Side-chain replacements in a nanobody against the E9imm peptide

The target is the E9imm peptide from Streptomyces: MRPMEMSRAEAAALVQRIMDADYASKDEVDGWLGRLDRALACPSGHVSGLIFWPPERELSADEVVGQALAYRPIPLGGRAESETR

The starting nanobody, numbered sequentially along its chain, is: EVQLVESGGGLVQPGGSLRLSCAASGFTSSILATGWFRQAPGQEREFVALIYIKSGGTDYSDSAKGRFTISRDNAKNTVYLQMNSLKPEDTGVYFCAAAKRRYGFDIKDDYDYWGQGTQVTVSS

Modelled complex:
Amino acid sequence: MRPMEMSRAEAAALVQRIMDADYASKDEVDGWLGRLDRALACPSGHVSGLIFWPPERELSADEVVGQALAYRPIPLGGRAESETR
Amino acid sequence: EVQLVESGGGLVQPGGSLRLSCAASGFTSSILATGWFRQAPGQEREFVALIYIKSGGTDYSDSAKGRFTISRDNAKNTVYLQMNSLKPEDTGVYFCAAAKRRYGFDIKDDYDYWGQGTQVTVSS
Repeated sequence: MRPMEMSRAEAAALVQRIMDADYASKDEVDGWLGRLDRALACPSGHVSGLIFWPPERELSADEVVGQALAYRPIPLGGRAESETR
Repeated sequence: EVQLVESGGGLVQPGGSLRLSCAASGFTSSILATGWFRQAPGQEREFVALIYIKSGGTDYSDSAKGRFTISRDNAKNTVYLQMNSLKPEDTGVYFCAAAKRRYGFDIKDDYDYWGQGTQVTVSS
């Protein structure tokens, strides 16, 4: 597995495989979606939402990655991870 | 539109076996997964098994693992469920379902098309 980052092209290729159900098990695709959420700085479940429940129209794999990169998180003071500081 | 027809149900004794078939027709080219669900009287449909069409990979419910095998005829749009070591709690209507969208495919809401069902009764 790469360090927590992948290129835009690699992310799009992985999204395309997910769209095509080109995976051997639910555990495998869940792992791929988790890697995409982390690599694209998205909350858990965000990338799968863009792929499978788009609000207006189906997106290409590249459009999914582009919209994921445009995600703007809601500022959350006191997030559990930040409290260890 | 996709149409699904199940067959192979029937009455069987505990410990017996049945093989269910699901024949798909219509616009089948973009089916991503085919699955089996079952419904006992008064219960919701519950997931049994699925097969991913492109990879051939399979997933099973806990109750099906080790007893049931889902498979696909590569030359035809037909999926099978081999059910071995049948128990009275396996009794119910078995439905074939096909998905063109979503992922995971282990819940009924992931599926777009459904057959009419075939009855399986496990009783002495």

Every structure and every judgment of binding here comes from computation rather than experiment.

The first design makes the replacement K100V in the nanobody's CDR3 loop and is a much poorer predicted binder than the starting sequence, which remains the current lead. K100 has no stable contact with the target, yet with valine there the complex cannot be modelled reliably. The contacts do not explain the loss, although a β-branched residue might alter the shape of the loop.

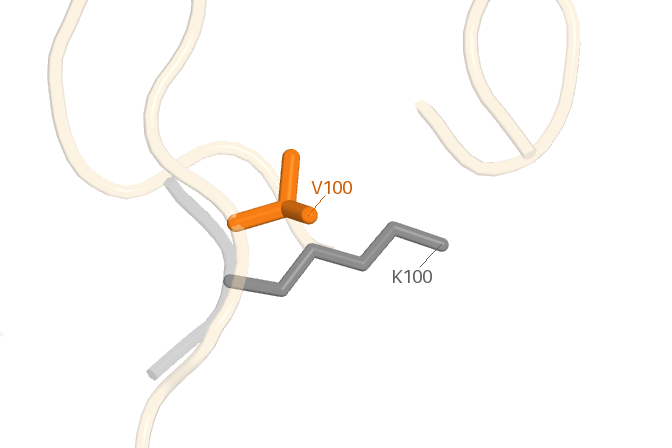
K100V is shown with the old side chain in gray and the new one in orange; target residues, blue in the close-ups, are too distant to appear here. These views use one predicted model apiece and draw its polar contacts as dashes; the text goes by what most predictions agree on, which may be fewer bonds.

A33V, in CDR1, gives a better predicted binder. Alanine makes no lasting contact, whereas valine just grazes target A21. The added methyl groups may fill a little space beside that small nonpolar residue. This design becomes the current lead, and V33 is carried forward.

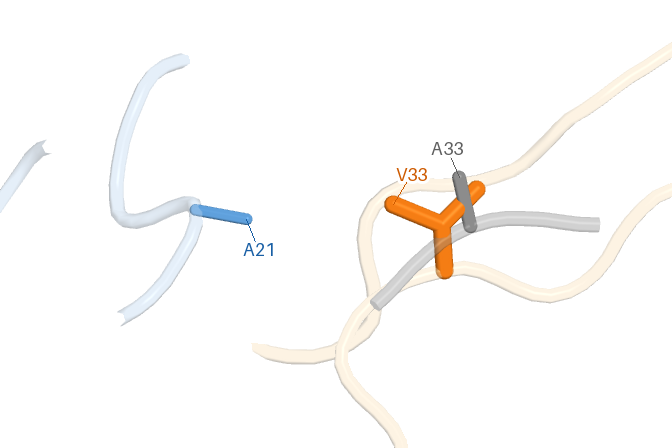
A33V is shown beside target A21.

Combining R101W and Y103V in CDR3 makes a far poorer predicted binder. In the current lead, R101 rests against target M19 and F52 and forms a salt bridge with E58. Binder Y103 lies against target K26, L33, F52 and W53 and hydrogen-bonds to D30. The variant has no dependable binding orientation. Tryptophan lacks the charge and valine lacks the ring and hydroxyl, so either could be responsible.

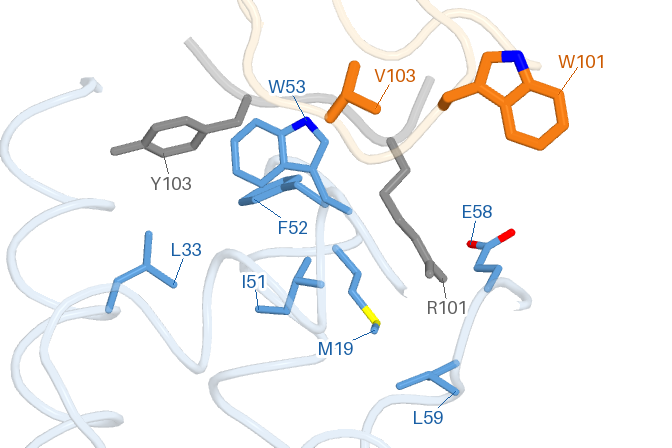
R101W and Y103V are shown with target M19, L33, F52, W53 and E58.

With K54H in CDR2 and Y103I in CDR3, the design is again a much poorer predicted binder. Binder K54 ordinarily sits against target D22, an acidic neighbor that probably suits lysine better than a mostly neutral histidine. Isoleucine keeps position 103 hydrophobic but cannot supply the side-chain hydrogen bond to target D30. No reliable complex emerges, and the two effects cannot be separated.

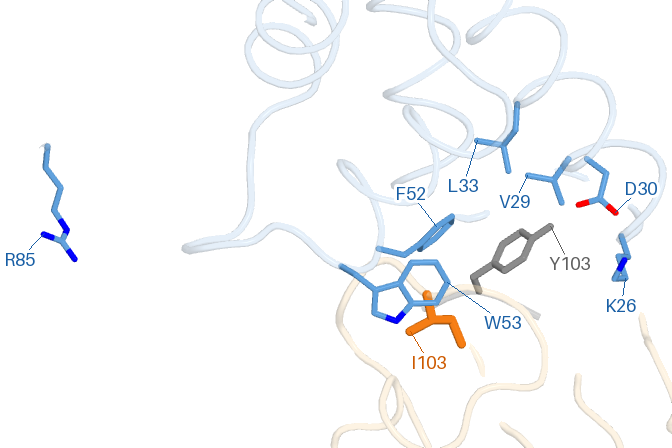
Y103I is shown among target K26, V29, D30, L33, F52 and W53.

L32D in CDR1 together with Y103E yields a far poorer predicted binder. Binder L32 contacts target D20 and A21, so aspartate would bring a negative charge near another. Glutamate at 103 would likewise face target D30 and its hydrophobic neighbors. Repulsion is plausible at both sites, but the variant's placement is too uncertain to show it.

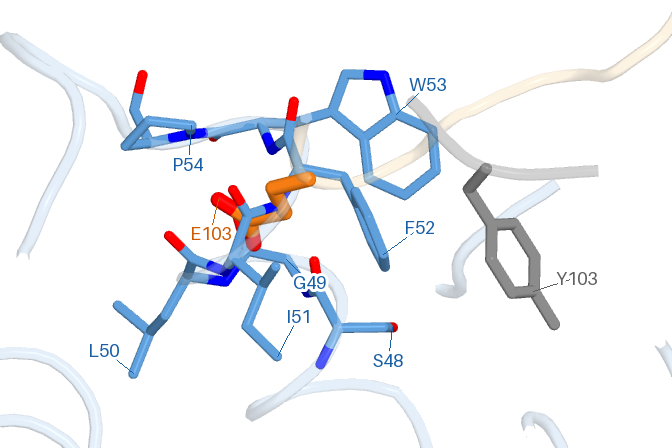
Y103E, with the variant laid onto the earlier design's pose, is shown near target S48 through P54.

The next design pairs V33Y with Y52W in CDR2 and is a much poorer predicted binder. Binder V33 only brushes target A21, while binder Y52 lies along target Y23, A24 and S25. Both replacements add bulk near the same target loop, and crowding may be why the model finds no convincing fit.

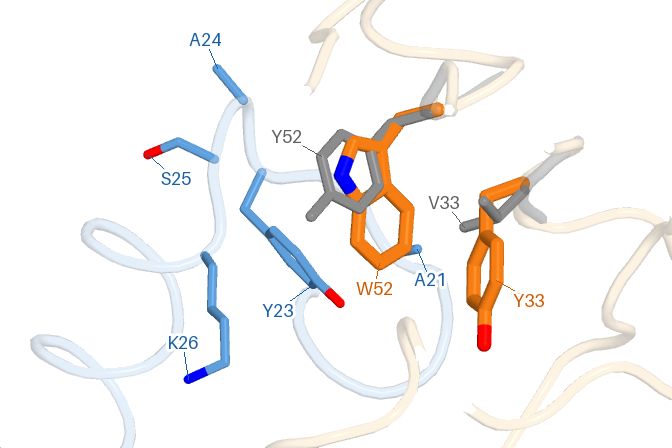
V33Y and Y52W, superimposed on the earlier design's pose, are shown with target A21 and Y23 through K26.

On its own, S55I in CDR2 produces a far poorer predicted binder. The serine hydrogen-bonds to the backbone of target Y23, and with isoleucine the nanobody has no well-defined position on the target. A small polar side chain probably suits this close approach to exposed backbone better than a branched hydrocarbon does.

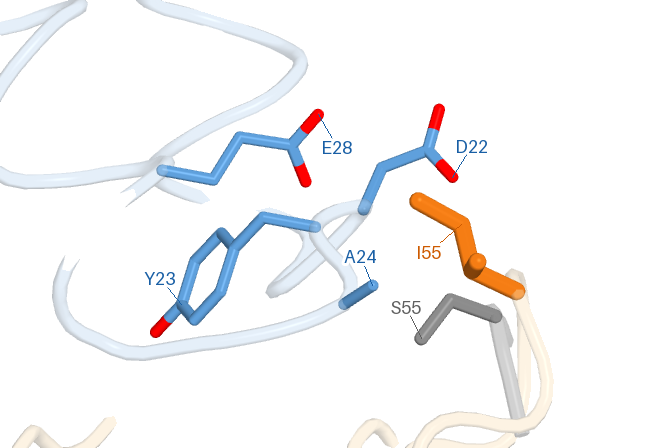
S55I is shown with target D22, Y23, A24 and E28.

The CDR3 replacement D106F makes a better predicted binder. D106 has no persistent contact in the current lead, whereas phenylalanine settles against target K26. An acid might seem the natural partner for lysine, but lysine also has a long hydrocarbon stem on which a ring can rest, and this may account for the gain. The current lead now carries V33 and F106.

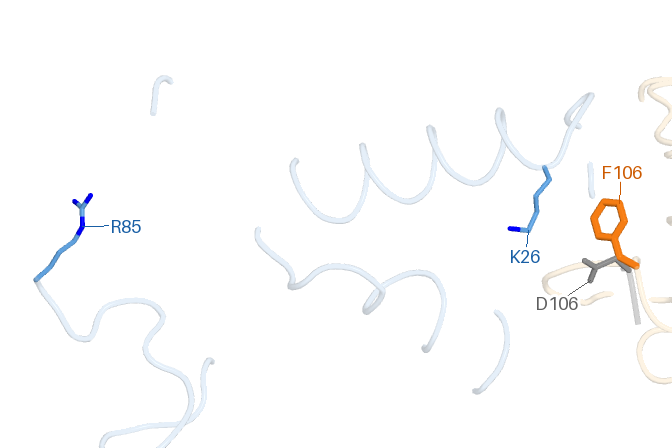
D106F is shown with target K26 and R85.

Y52W, now made alone, gives a much poorer predicted binder. Tryptophan touches the same target residues as tyrosine, Y23, A24 and S25, but elsewhere binder Y103 stops packing against target K26. The larger ring may shift how the nanobody sits. Keeping the same neighbors therefore does not guarantee an equally good fit.

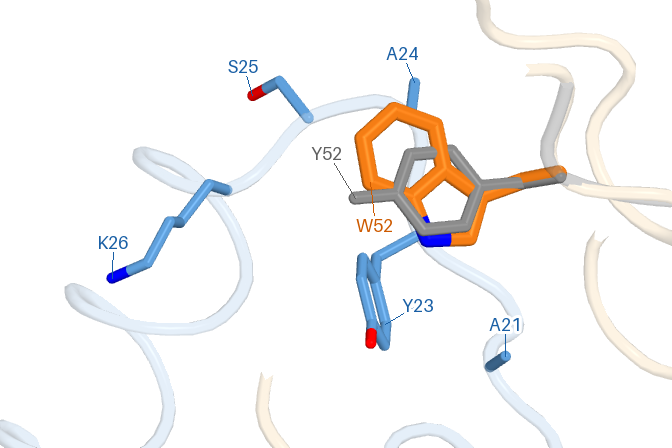
Y52W is shown against target A21, Y23, A24, S25 and K26.

When Y52W is joined by Y103R, the result is also a far poorer predicted binder than the current lead. In that lead, Y103 hydrogen-bonds to target K26 and D30 and packs against both, as well as L33, F52 and W53. Arginine could in principle pair with D30, but no credible complex is found. Since Y52W is harmful alone, this design says little about the arginine.

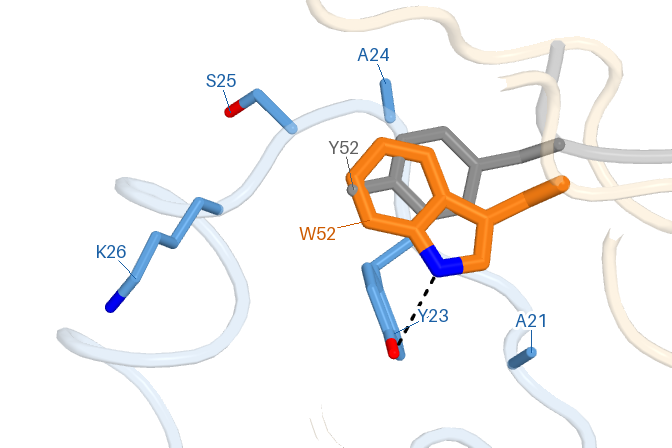
Y52W is shown near target A21 and Y23 through K26.

A design carrying Y52R and K100I is a much poorer predicted binder. It exchanges the ring lying along target Y23 to S25 for a flexible charged chain, and its binding geometry is unresolved. Binder K100 still has no regular partner in the current lead, but isoleucine is β-branched like the valine tried earlier, so either change may contribute.

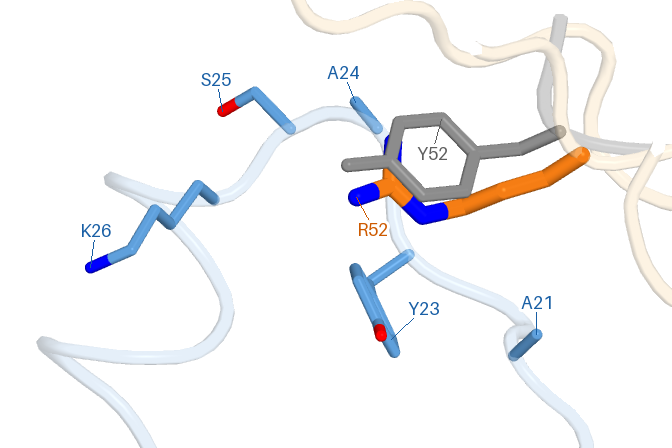
Y52R is shown with target A21, Y23, A24, S25 and K26.

L32K with Y52D also makes a far poorer predicted binder. Lysine might complement target D20, but it replaces a leucine that fits against both D20 and A21. Aspartate removes the aromatic surface at binder position 52 and adds negative charge near an already acidic loop. The model cannot place this variant with confidence, so any benefit from the lysine is hidden.

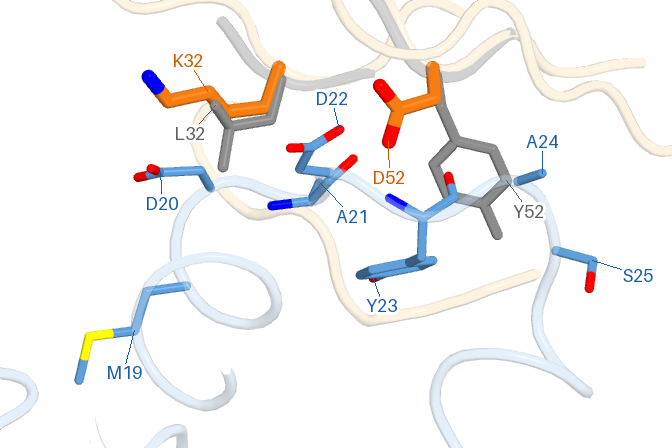
L32K and Y52D, overlaid on the earlier design's pose, are shown with target M19 through S25.

Making R101K and F106S together results in a much poorer predicted binder. Arginine's salt bridge to target E58 and its packing against M19 and F52 give way to a lysine that touches target I51 and hydrogen-bonds to its backbone. Serine loses the contact that F106 makes with target K26, and binder Y103 no longer packs against target D30. Both sites lose their partners, so neither can take the blame alone.

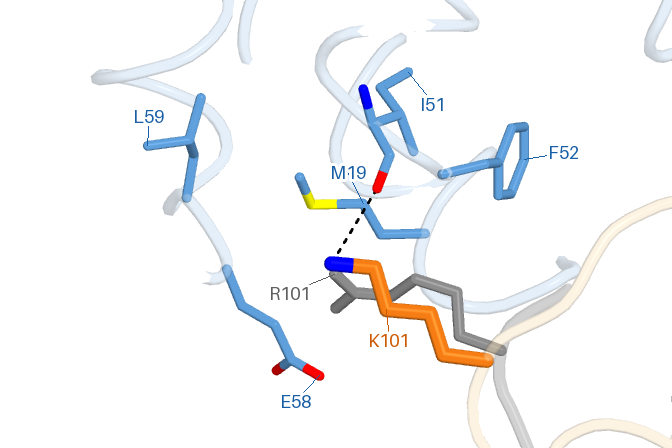
R101K is shown with target M19, I51, F52, E58 and L59.

G104E, in CDR3, gives a poorer predicted binder. Glycine makes only glancing contact with target K26, and glutamate merely skims K26 and F52. Binder D59 gains contact with target S25 and K26, including a hydrogen bond to the K26 backbone, but binder Y103 loses its hydrogen bond and packing with K26. The new carboxylate forms no salt bridge, so it may disturb its surroundings for little return.

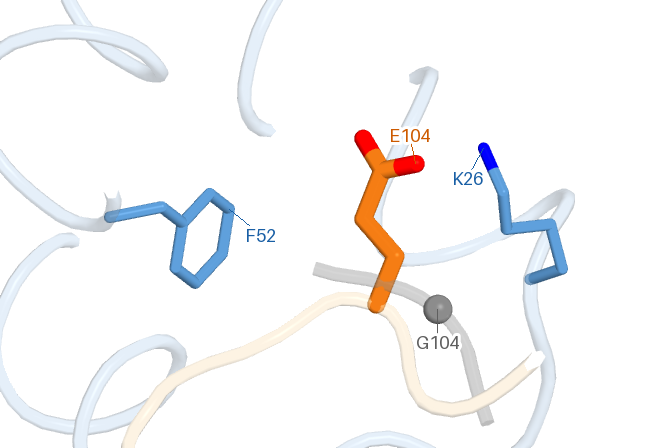
G104E is shown with target K26 and F52.

The single replacement R101N leaves a far poorer predicted binder. Asparagine keeps none of arginine's contacts with target M19, F52 and E58, presumably because it is short and uncharged. Binder Y103 also loses its hold on target K26, and a new hydrogen bond from binder D59 to the K26 backbone does not compensate.

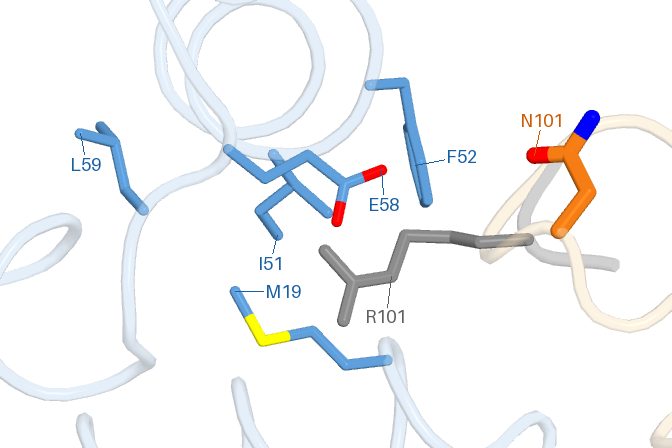
R101N is shown near target M19, I51, F52, E58 and L59.

With S55Y and Y103W, the nanobody is a much poorer predicted binder. In the current lead, S55 sits against target Y23 and hydrogen-bonds to its backbone. Tyrosine keeps a hydroxyl but holds it much farther out. Tryptophan keeps binder position 103 aromatic, yet it is bulkier and lacks the hydroxyl that suits target K26 and D30. No trustworthy complex is modelled, and either enlargement could be the cause.

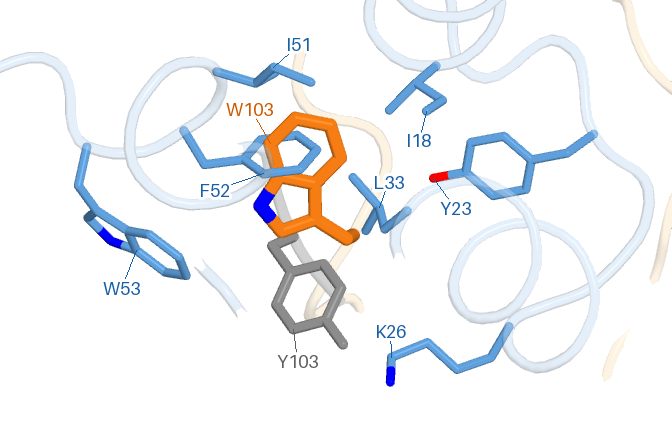
Y103W, placed on the earlier design's pose, is shown with target Y23, K26, L33, F52 and W53.

S30N in CDR1 and G104R in CDR3 together make a better predicted binder. Neither serine nor asparagine at binder position 30 engages the target consistently. R104, however, forms a salt bridge with target D30 and lies against F52, although it also approaches the positive charge of K26. Binder D59 gains packing against target S25 and K26 and a hydrogen bond to the K26 backbone. Meanwhile, binder S55 stops packing against target Y23, and binder R101 against target M19 and F52.

The similar D59 contacts seen with G104E suggest that those alone are not enough. Arginine's own contacts are a likelier explanation, but neither replacement is tested separately. Both pass into the current lead.

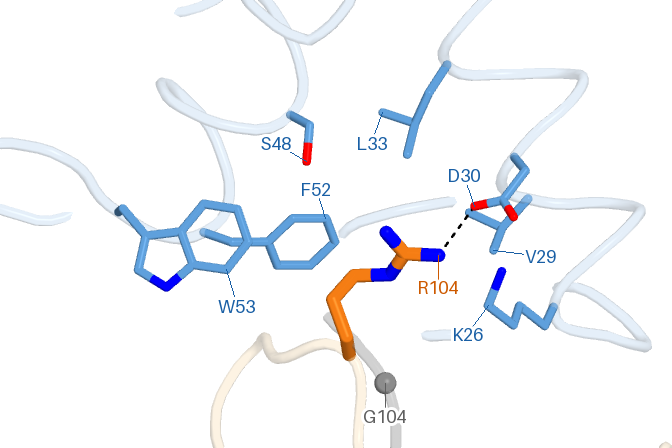
G104R is shown with target K26, V29, D30, L33, F52 and W53.

F105Y, in CDR3, gives a predicted binder about as good as the current lead. Phenylalanine rests against target A21, whereas tyrosine lightly touches A21 and Y23. The added hydroxyl finds no hydrogen-bond partner on the target, which may be why it brings no gain. The current lead keeps F105.

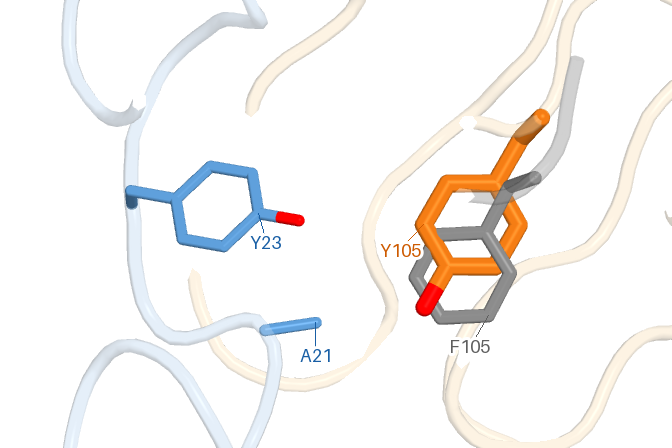
F105Y is shown beside target A21 and Y23.

Pairing Y52E with R102L in CDR3 yields a far poorer predicted binder. In the current lead, R102 stretches across target M19, I51, F52 and E58 and hydrogen-bonds to the backbone of L59. Leucine has neither that reach nor a polar tip, while glutamate removes the ring along target Y23 to S25. The variant's orientation is uncertain, and either replacement may be responsible.

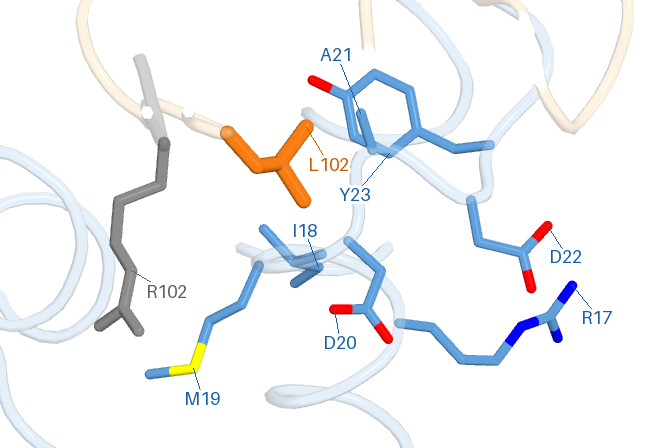
R102L, with the variant overlaid on the earlier design's pose, is shown near target R17 through Y23.

The best design overall carries S30N, A33V, G104R and D106F. It is a far better predicted binder than the starting nanobody, and its interface is modelled with confidence. Its sequence is: EVQLVESGGGLVQPGGSLRLSCAASGFTSNILVTGWFRQAPGQEREFVALIYIKSGGTDYSDSAKGRFTISRDNAKNTVYLQMNSLKPEDTGVYFCAAAKRRYRFFIKDDYDYWGQGTQVTVSS

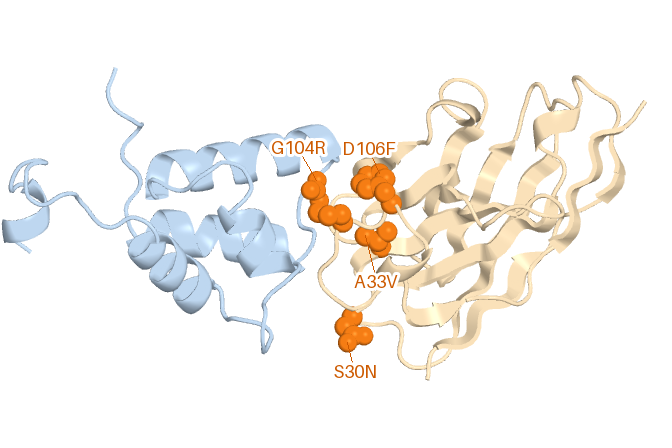
The final complex is shown with the target in pale blue, the binder in pale orange and the side chains that differ from the start as orange spheres.

Along the target stretch from D20 to K26, the predictions favor a close fit from CDR1 and CDR2. Binder L32 and V33 supply modest hydrophobic side chains beside target A21, and binder K54 offers a positive charge to target D20. Binder position 52 does best with tyrosine, and position 55 with a small serine that can reach the target backbone, which binder D59 also hydrogen-bonds.

In CDR3, the predictions favor long, positive side chains and aromatic rings. Binder R102 spans target M19, I51, F52 and E58, binder R104 pairs with target D30, and rings at binder positions 105 and 106 meet target A21 and K26. Binder R101 and Y103 are prominent in earlier leads but not among the final design's main contacts; even so, every design that replaces them or K100 is a poorer predicted binder. The clearest things to avoid, because each is tested alone, are tryptophan at binder position 52, a β-branched hydrocarbon at 55 or 100, a short neutral side chain at 101 and an acid at 104.